# Editing an antibody Fv against an AlpA family phage regulatory protein

The surface that this antibody Fv covered on its target, an AlpA family phage regulatory protein, was made of helices and adjoining loops, with hydrophobic side chains lying among polar and charged ones.

Target sequence: MSTTFISPTPEQRLQVLRNYGEQGDRLVRERERQRITSISRSTAWKLEQVGKFPQRKSIGLKSCGWLLSDLLCWINER

Starting Fv: VH: QVQLVQSGAEVKKPGASVKVSCKAFGYTSINLPIHWVRQAPGQGLEWVGWIILGLDLTNYAQKFQGRVTMTRDTSISTAYMELSRLRSDDTAVYYCARGEPFIGGLAIWGQGTMVTVSS VL: DIQMTQSPSSVSASVGDRVTIACRASESVEDFLNWYQQRPGKAPQLLIYAASRLHSGVPSRFSGSGSGTDFTLTINSLQPEDFATYYCQQSYTDPQTFGGGTKLEIK

Here is the predicted structure of the unmutated complex.
């Protein structure tokens, strides 16, 4: 059984954002990421290193975070 | 909805090992860790570590490195914690616990497993 | 590792009293601070997460405050069922350390 995080399709992203009442996708920084997923910084980092968590996206020199739709898809994986 | 049910009490001699089970009932995400927390009689709570059921990934408190092994059997939704080379100060109730998305902290707890280490 | 220091270690109080319990972290945990109630012989139960958010089913007489390193749990108008031991815990980073506990006893 694969546990590697697979990037959602655009349709999956739209559906999960709609299901959570979100108007659009966005970058989520560490503090909000921890609140959404309810896992610690060290847990998320460890999972990211082994491909089991959404990878961070870098936008510009000072913008780094996770796509909200990635996080929402990850927490709903069954 | 999610319930964690643990194996029964254990009595062990110093130097032995113990393996405690924690079975999840109800649907649970494969990605959220199961934490292990212990409590010696009359003492506070101590974090031991966590395991992710859907993968072979663990994180242990430094104090337990080399003595604790956490495993899982995903076919029966069960996590295990094994503690080796037991000492009398390992006598404690061992809890498994889990968080929930959007709810910080450990929202779901097992009933606890008493492990007594005595000669 | 982040050390969590709770005070006082015990409190004696009467039904109807207001009780305040303090928790201090050795370094900032932002608001990743949780409070648990443990009745004798029972597993801990989550009371408050994110420093100040009440978990489902927790009476409004419980409140939490603070951020960074200094946190407070307040119980207004104590009820008989509130006599228990209370623990703070940081979930900012691993190891997810607990405070030493505060035992709340009936006077």

All structures and binding effects described here were computed, and they would need confirmation by experiment. Residues are numbered sequentially along each chain. Each variant was made from the best design so far, the incumbent, and compared with it.

## Heavy-chain Thr58 to Ser and Glu100 to Gly

Predicted affinity following the heavy-chain edits Thr58 to Ser and Glu100 to Gly turned out about the same. Position 100, in CDR-H3, hydrogen-bonded to target Ser38 through its backbone, which glycine could also do. In CDR-H2, Ser58 gained a backbone hydrogen bond to target Lys46 while heavy-chain Asn59 lost its bond to that residue, possibly an even exchange. Neither edit was kept.

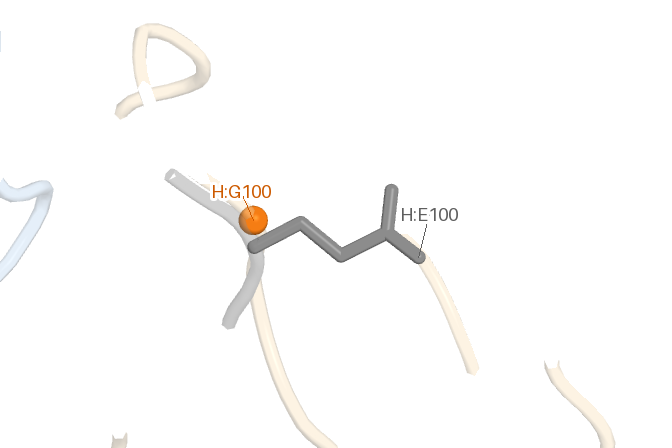
Heavy-chain Glu100 to Gly, with the old side chain gray and the new orange; target residues, blue in close-ups, are too distant to appear here. Throughout, dashed lines are the polar contacts of just the one model drawn; the description keeps to bonds found in a majority of the models.

## Heavy-chain Asn31 to Thr

Consider heavy-chain Asn31 to Thr, in CDR-H1. Relative to the incumbent, computed affinity was neither clearly raised nor lowered. Threonine gave up a hydrogen bond to target Glu77 but still lay against target Trp74 and bonded to its backbone, which may have been sufficient. Asn31 stayed.

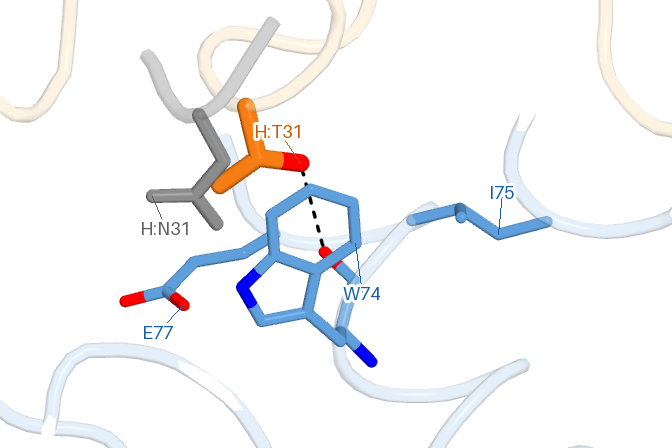
Heavy-chain Asn31 to Thr, with target Trp74, Ile75 and Glu77.

## Heavy-chain Ser29 to Pro

The predicted change in binding for heavy-chain Ser29 to Pro was a large increase. Serine had only grazed target Ile75 and Glu77, whereas proline packed against Ile75. The pose shifted, and heavy-chain Tyr27 left target Arg78 for target Tyr20 and Asn76. Proline offers a nonpolar ring and restricts the backbone, so it may have held CDR-H1 in a better-fitting shape. This variant became the incumbent.

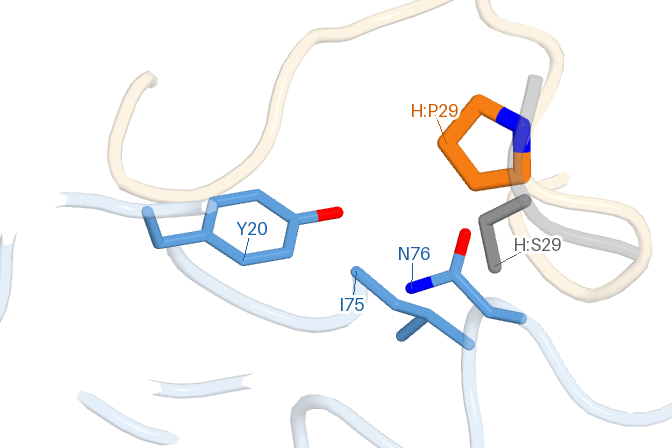
Heavy-chain Ser29 to Pro, with the old binder laid onto the new pose, beside target Tyr20, Ile75 and Asn76.

## Heavy-chain Pro33 to Thr

When it came to heavy-chain Pro33 to Thr, modelled binding stayed about where it was. Proline had rested on target Ser38 and Ile39, while threonine scarcely reached Ile39. New hydrogen bonds from heavy-chain Ile30 and Asn31 to target Glu77 may have compensated. Pro33 was retained.

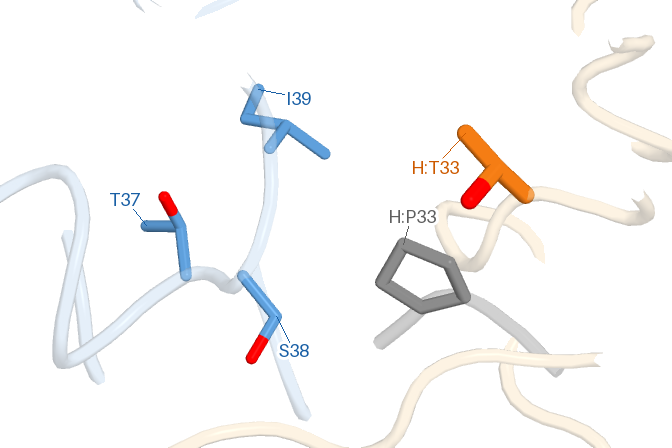
Heavy-chain Pro33 to Thr, with target Thr37, Ser38 and Ile39.

## Heavy-chain Gly99 to Ala

The interface after heavy-chain Gly99 to Ala was predicted to be more stable. Both residues made only marginal contact with target Ser38, so the contacts did not explain the gain. Alanine might have stiffened the base of CDR-H3. The edit was carried forward.

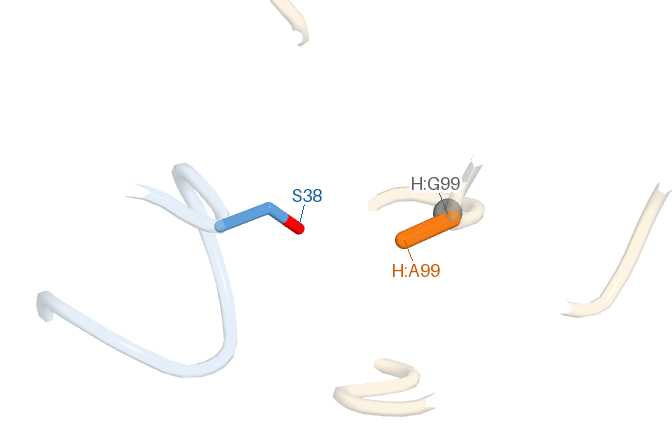
Heavy-chain Gly99 to Ala, with target Ser38.

## Heavy-chain Phe102 to Leu

Computed affinity following heavy-chain Phe102 to Leu turned out far lower. This CDR-H3 phenylalanine had packed against target Ile36, Leu68 and Leu72 and shared a backbone hydrogen bond with target Arg35. Leucine kept only the packing on Ile36, suggesting that the hydrophobic patch needed the reach of an aromatic ring. Phe102 stayed.

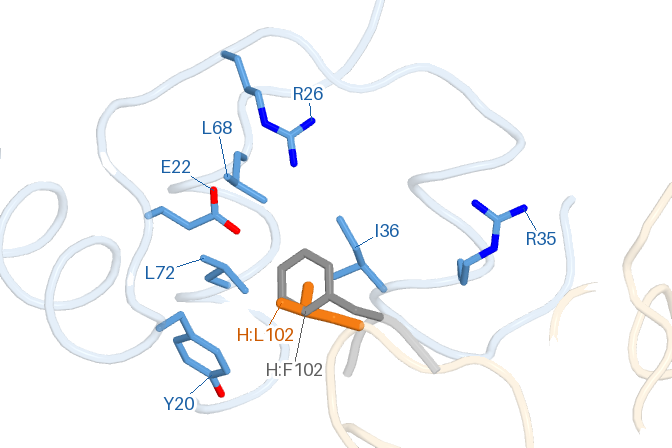
Heavy-chain Phe102 to Leu, with target residues including Arg35, Ile36, Leu68 and Leu72.

## Heavy-chain Leu55 to Thr and light-chain Asp94 to Asn

Consider heavy-chain Leu55 to Thr together with light-chain Asp94 to Asn. Expected affinity fell far below that of the incumbent, in which Leu55 lay against target Leu47 and Asp94 brushed target Thr43. The variant could not be placed reliably on the target, so its contacts were unknown, and neither edit could be blamed alone. Both were dropped.

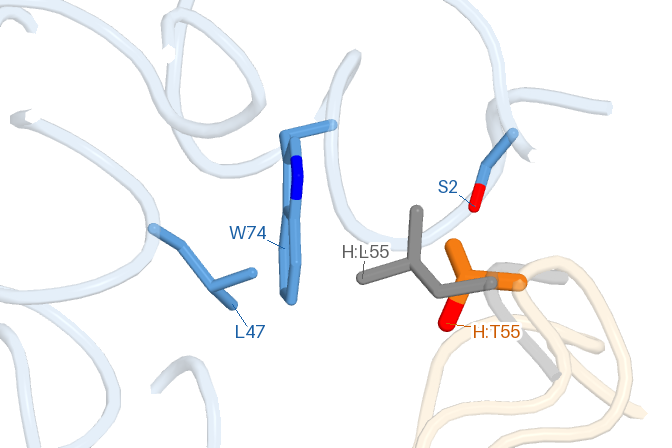
Heavy-chain Leu55 to Thr, with the variant laid onto the earlier pose, beside target Ser2, Leu47 and Trp74.

## Heavy-chain Leu32 to Ile and Asp56 to Gly

For heavy-chain Leu32 to Ile and Asp56 to Gly, the computed change in binding was an increase. Leucine had packed against target Thr37 and Ile75, isoleucine against Ile75 alone, and position 56 had no consistent target contact in either form. These contacts did not account for the gain or show which edit produced it. Both entered the incumbent.

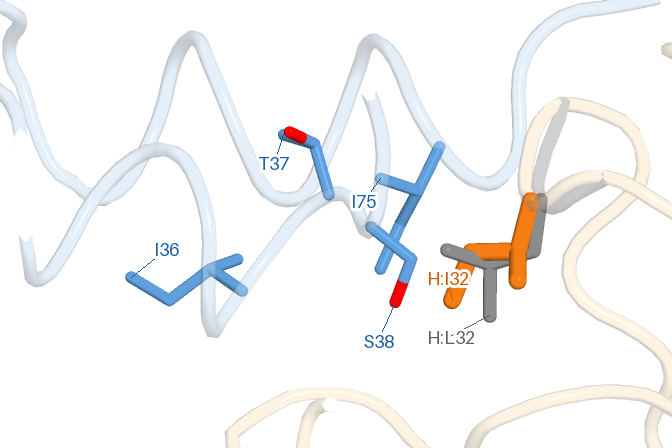
Heavy-chain Leu32 to Ile, with target Ile36, Thr37, Ser38 and Ile75.

## Light-chain Phe32 to Gln

With light-chain Phe32 to Gln, predicted binding got worse. The CDR-L1 ring had covered target Arg31 and Gln34. Glutamine still packed against Gln34 and added a hydrogen bond to it, but no longer covered Arg31. Light-chain Asp31 took up packing there and lost its salt bridge to target Arg35. The new bond apparently did not repay these losses, and the edit was discarded.

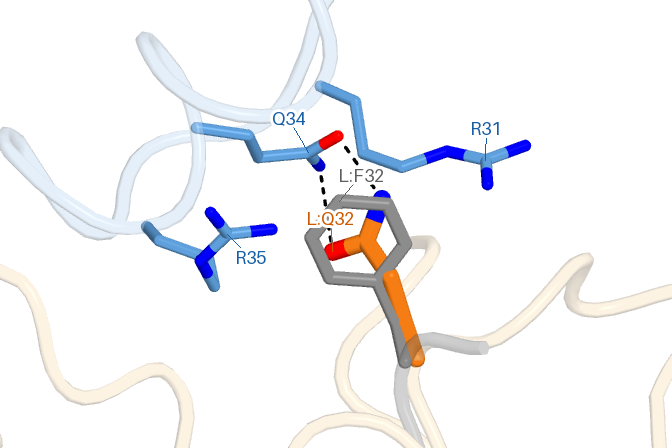
Light-chain Phe32 to Gln, with target Arg31, Gln34 and Arg35.

## Heavy-chain Ile32 to Phe

The modelled interface after heavy-chain Ile32 to Phe was less stable. Phenylalanine kept the contact with target Ile75 and added target Thr37 and Ser38, so lost packing was not the explanation. The ring may have been too bulky for a site that accommodated leucine and isoleucine. Ile32 stayed.

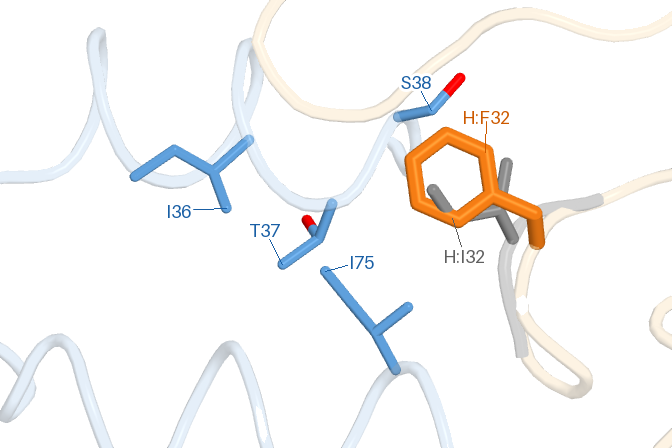
Heavy-chain Ile32 to Phe, with target Ile36, Thr37, Ser38 and Ile75.

## Heavy-chain Thr28 to Asp and Phe102 to Val

Predicted affinity following heavy-chain Thr28 to Asp and Phe102 to Val turned out lower. Position 28 went from no steady contact to a glancing one with target Arg78. Phe102 had spanned target Tyr20, Ile36, Leu68 and Leu72, whereas valine hardly reached target Arg35 and Ile36. That lost packing was the likelier cause, although the edits were not separated. Neither was kept.

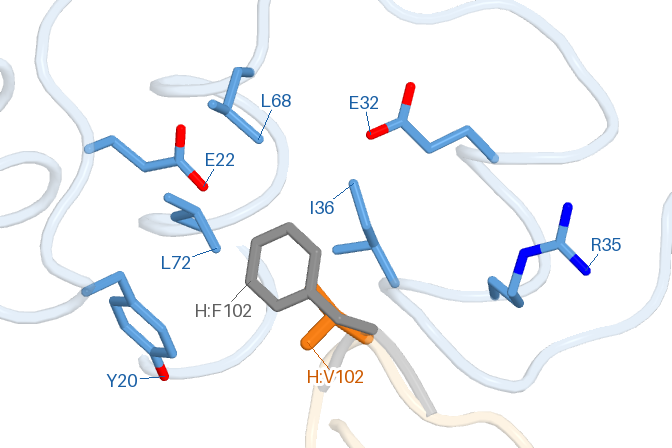
Heavy-chain Phe102 to Val, with target residues including Tyr20, Ile36, Leu68 and Leu72.

## Heavy-chain Asn31 to Asp

Consider heavy-chain Asn31 to Asp. Relative to the incumbent, computed affinity was greatly lowered. Asparagine had hydrogen-bonded to the backbone of target Trp74, Ile75 and Glu77, but aspartate merely packed against target Trp74 and Arg78. The pose shifted, and heavy-chain Tyr27 lost its bonds to target Tyr20 and Asn76. Unlike asparagine and threonine, a charged aspartate side chain cannot donate a hydrogen bond to a backbone carbonyl, which probably explained the loss. Asn31 stayed.

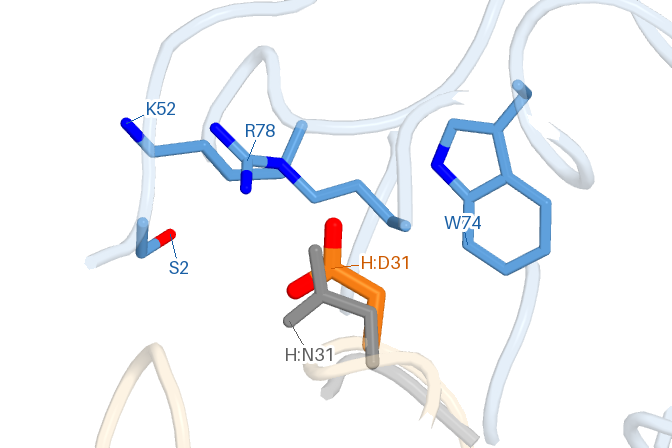
Heavy-chain Asn31 to Asp, with the old binder laid onto the new pose, beside target Ser2, Lys52, Trp74 and Arg78.

## Heavy-chain Asn31 to Thr and Trp50 to Leu

For heavy-chain Asn31 to Thr and Trp50 to Leu, the predicted change in binding was negligible. Threonine again preserved the hydrogen bond to the backbone of target Trp74. Leucine gave up the tryptophan's packing against target Thr43, suggesting that this CDR-H2 contact was dispensable, at least in this pairing. The incumbent stood.

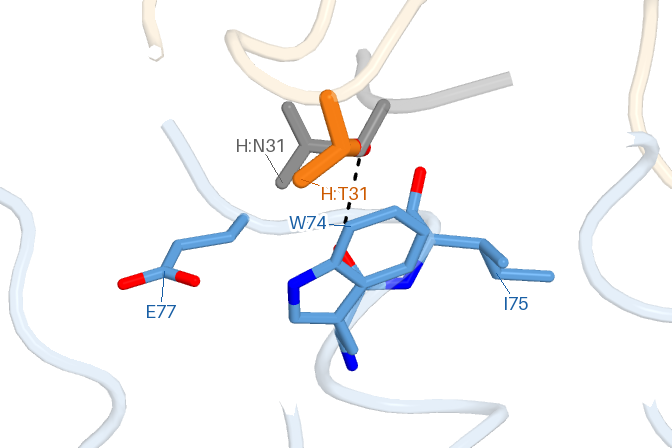
Heavy-chain Asn31 to Thr, beside target Trp74, Ile75 and Glu77.

## Heavy-chain Pro101 to Ala and Phe102 to Asn

When it came to heavy-chain Pro101 to Ala and Phe102 to Asn, modelled binding got worse. Proline had packed against target Tyr20 and Ile75, which alanine only skimmed. Asparagine kept the backbone hydrogen bond to target Arg35 but none of the ring's packing. The loss of nonpolar contact probably mattered, though each edit's share was unresolved. Both were dropped.

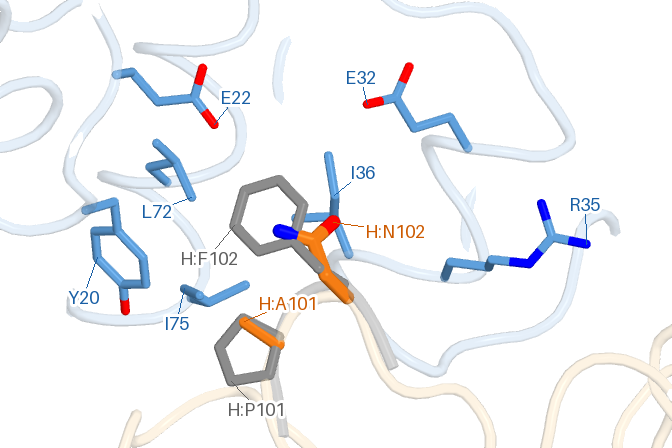
Heavy-chain Pro101 to Ala and Phe102 to Asn, with target residues including Tyr20, Arg35, Ile36, Leu72 and Ile75.

## Heavy-chain Ile52 to Asn

The interface after heavy-chain Ile52 to Asn was predicted to be far less stable. Isoleucine had lightly touched target Ile39. Asparagine lay against target Leu47, which heavy-chain Leu55 no longer covered, and CDR-H1 lost packing on target Tyr20 and Ser38. A polar amide in these hydrophobic surroundings may have disturbed the seating of CDR-H2 and the neighboring loop. Ile52 stayed.

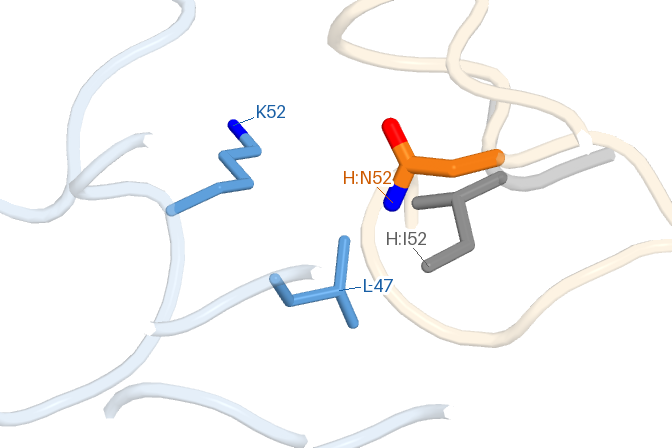
Heavy-chain Ile52 to Asn, with the old binder laid onto the new pose, beside target Leu47 and Lys52.

## The final design and the target's preferences

The best design in the series carried heavy-chain Ser29 to Pro, Leu32 to Ile, Asp56 to Gly and Gly99 to Ala. Its interface was modelled with confidence, and its predicted binding was far better than that of the starting Fv.

Final Fv: VH: QVQLVQSGAEVKKPGASVKVSCKAFGYTPINIPIHWVRQAPGQGLEWVGWIILGLGLTNYAQKFQGRVTMTRDTSISTAYMELSRLRSDDTAVYYCARAEPFIGGLAIWGQGTMVTVSS VL: DIQMTQSPSSVSASVGDRVTIACRASESVEDFLNWYQQRPGKAPQLLIYAASRLHSGVPSRFSGSGSGTDFTLTINSLQPEDFATYYCQQSYTDPQTFGGGTKLEIK

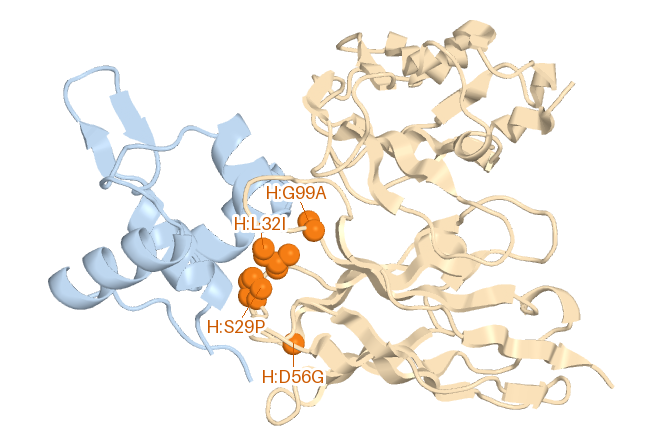
The final complex, with the target pale blue, the binder pale orange and side chains that differ from the start as orange spheres.

In the heavy chain, the predictions favored phenylalanine at position 102 over the patch formed by target Tyr20, Ile36, Leu68 and Leu72. Along target Trp74 to Glu77, they favored a CDR-H1 with proline at 29, a neutral hydrogen-bond donor at 31 and a medium-sized aliphatic side chain at 32. Heavy-chain Ala99 and Ile52 were preferred despite little direct contact. In the light chain, they favored an aromatic ring at 32, beside the acidic residues that paired with target Arg31 and Arg35.

The changes they disfavored were smaller side chains at heavy-chain 102, a negative charge at heavy-chain 31, a bulky ring at heavy-chain 32, and polar amides at heavy-chain 52 or light-chain 32, along with the combination of heavy-chain Thr55 and light-chain Asn94.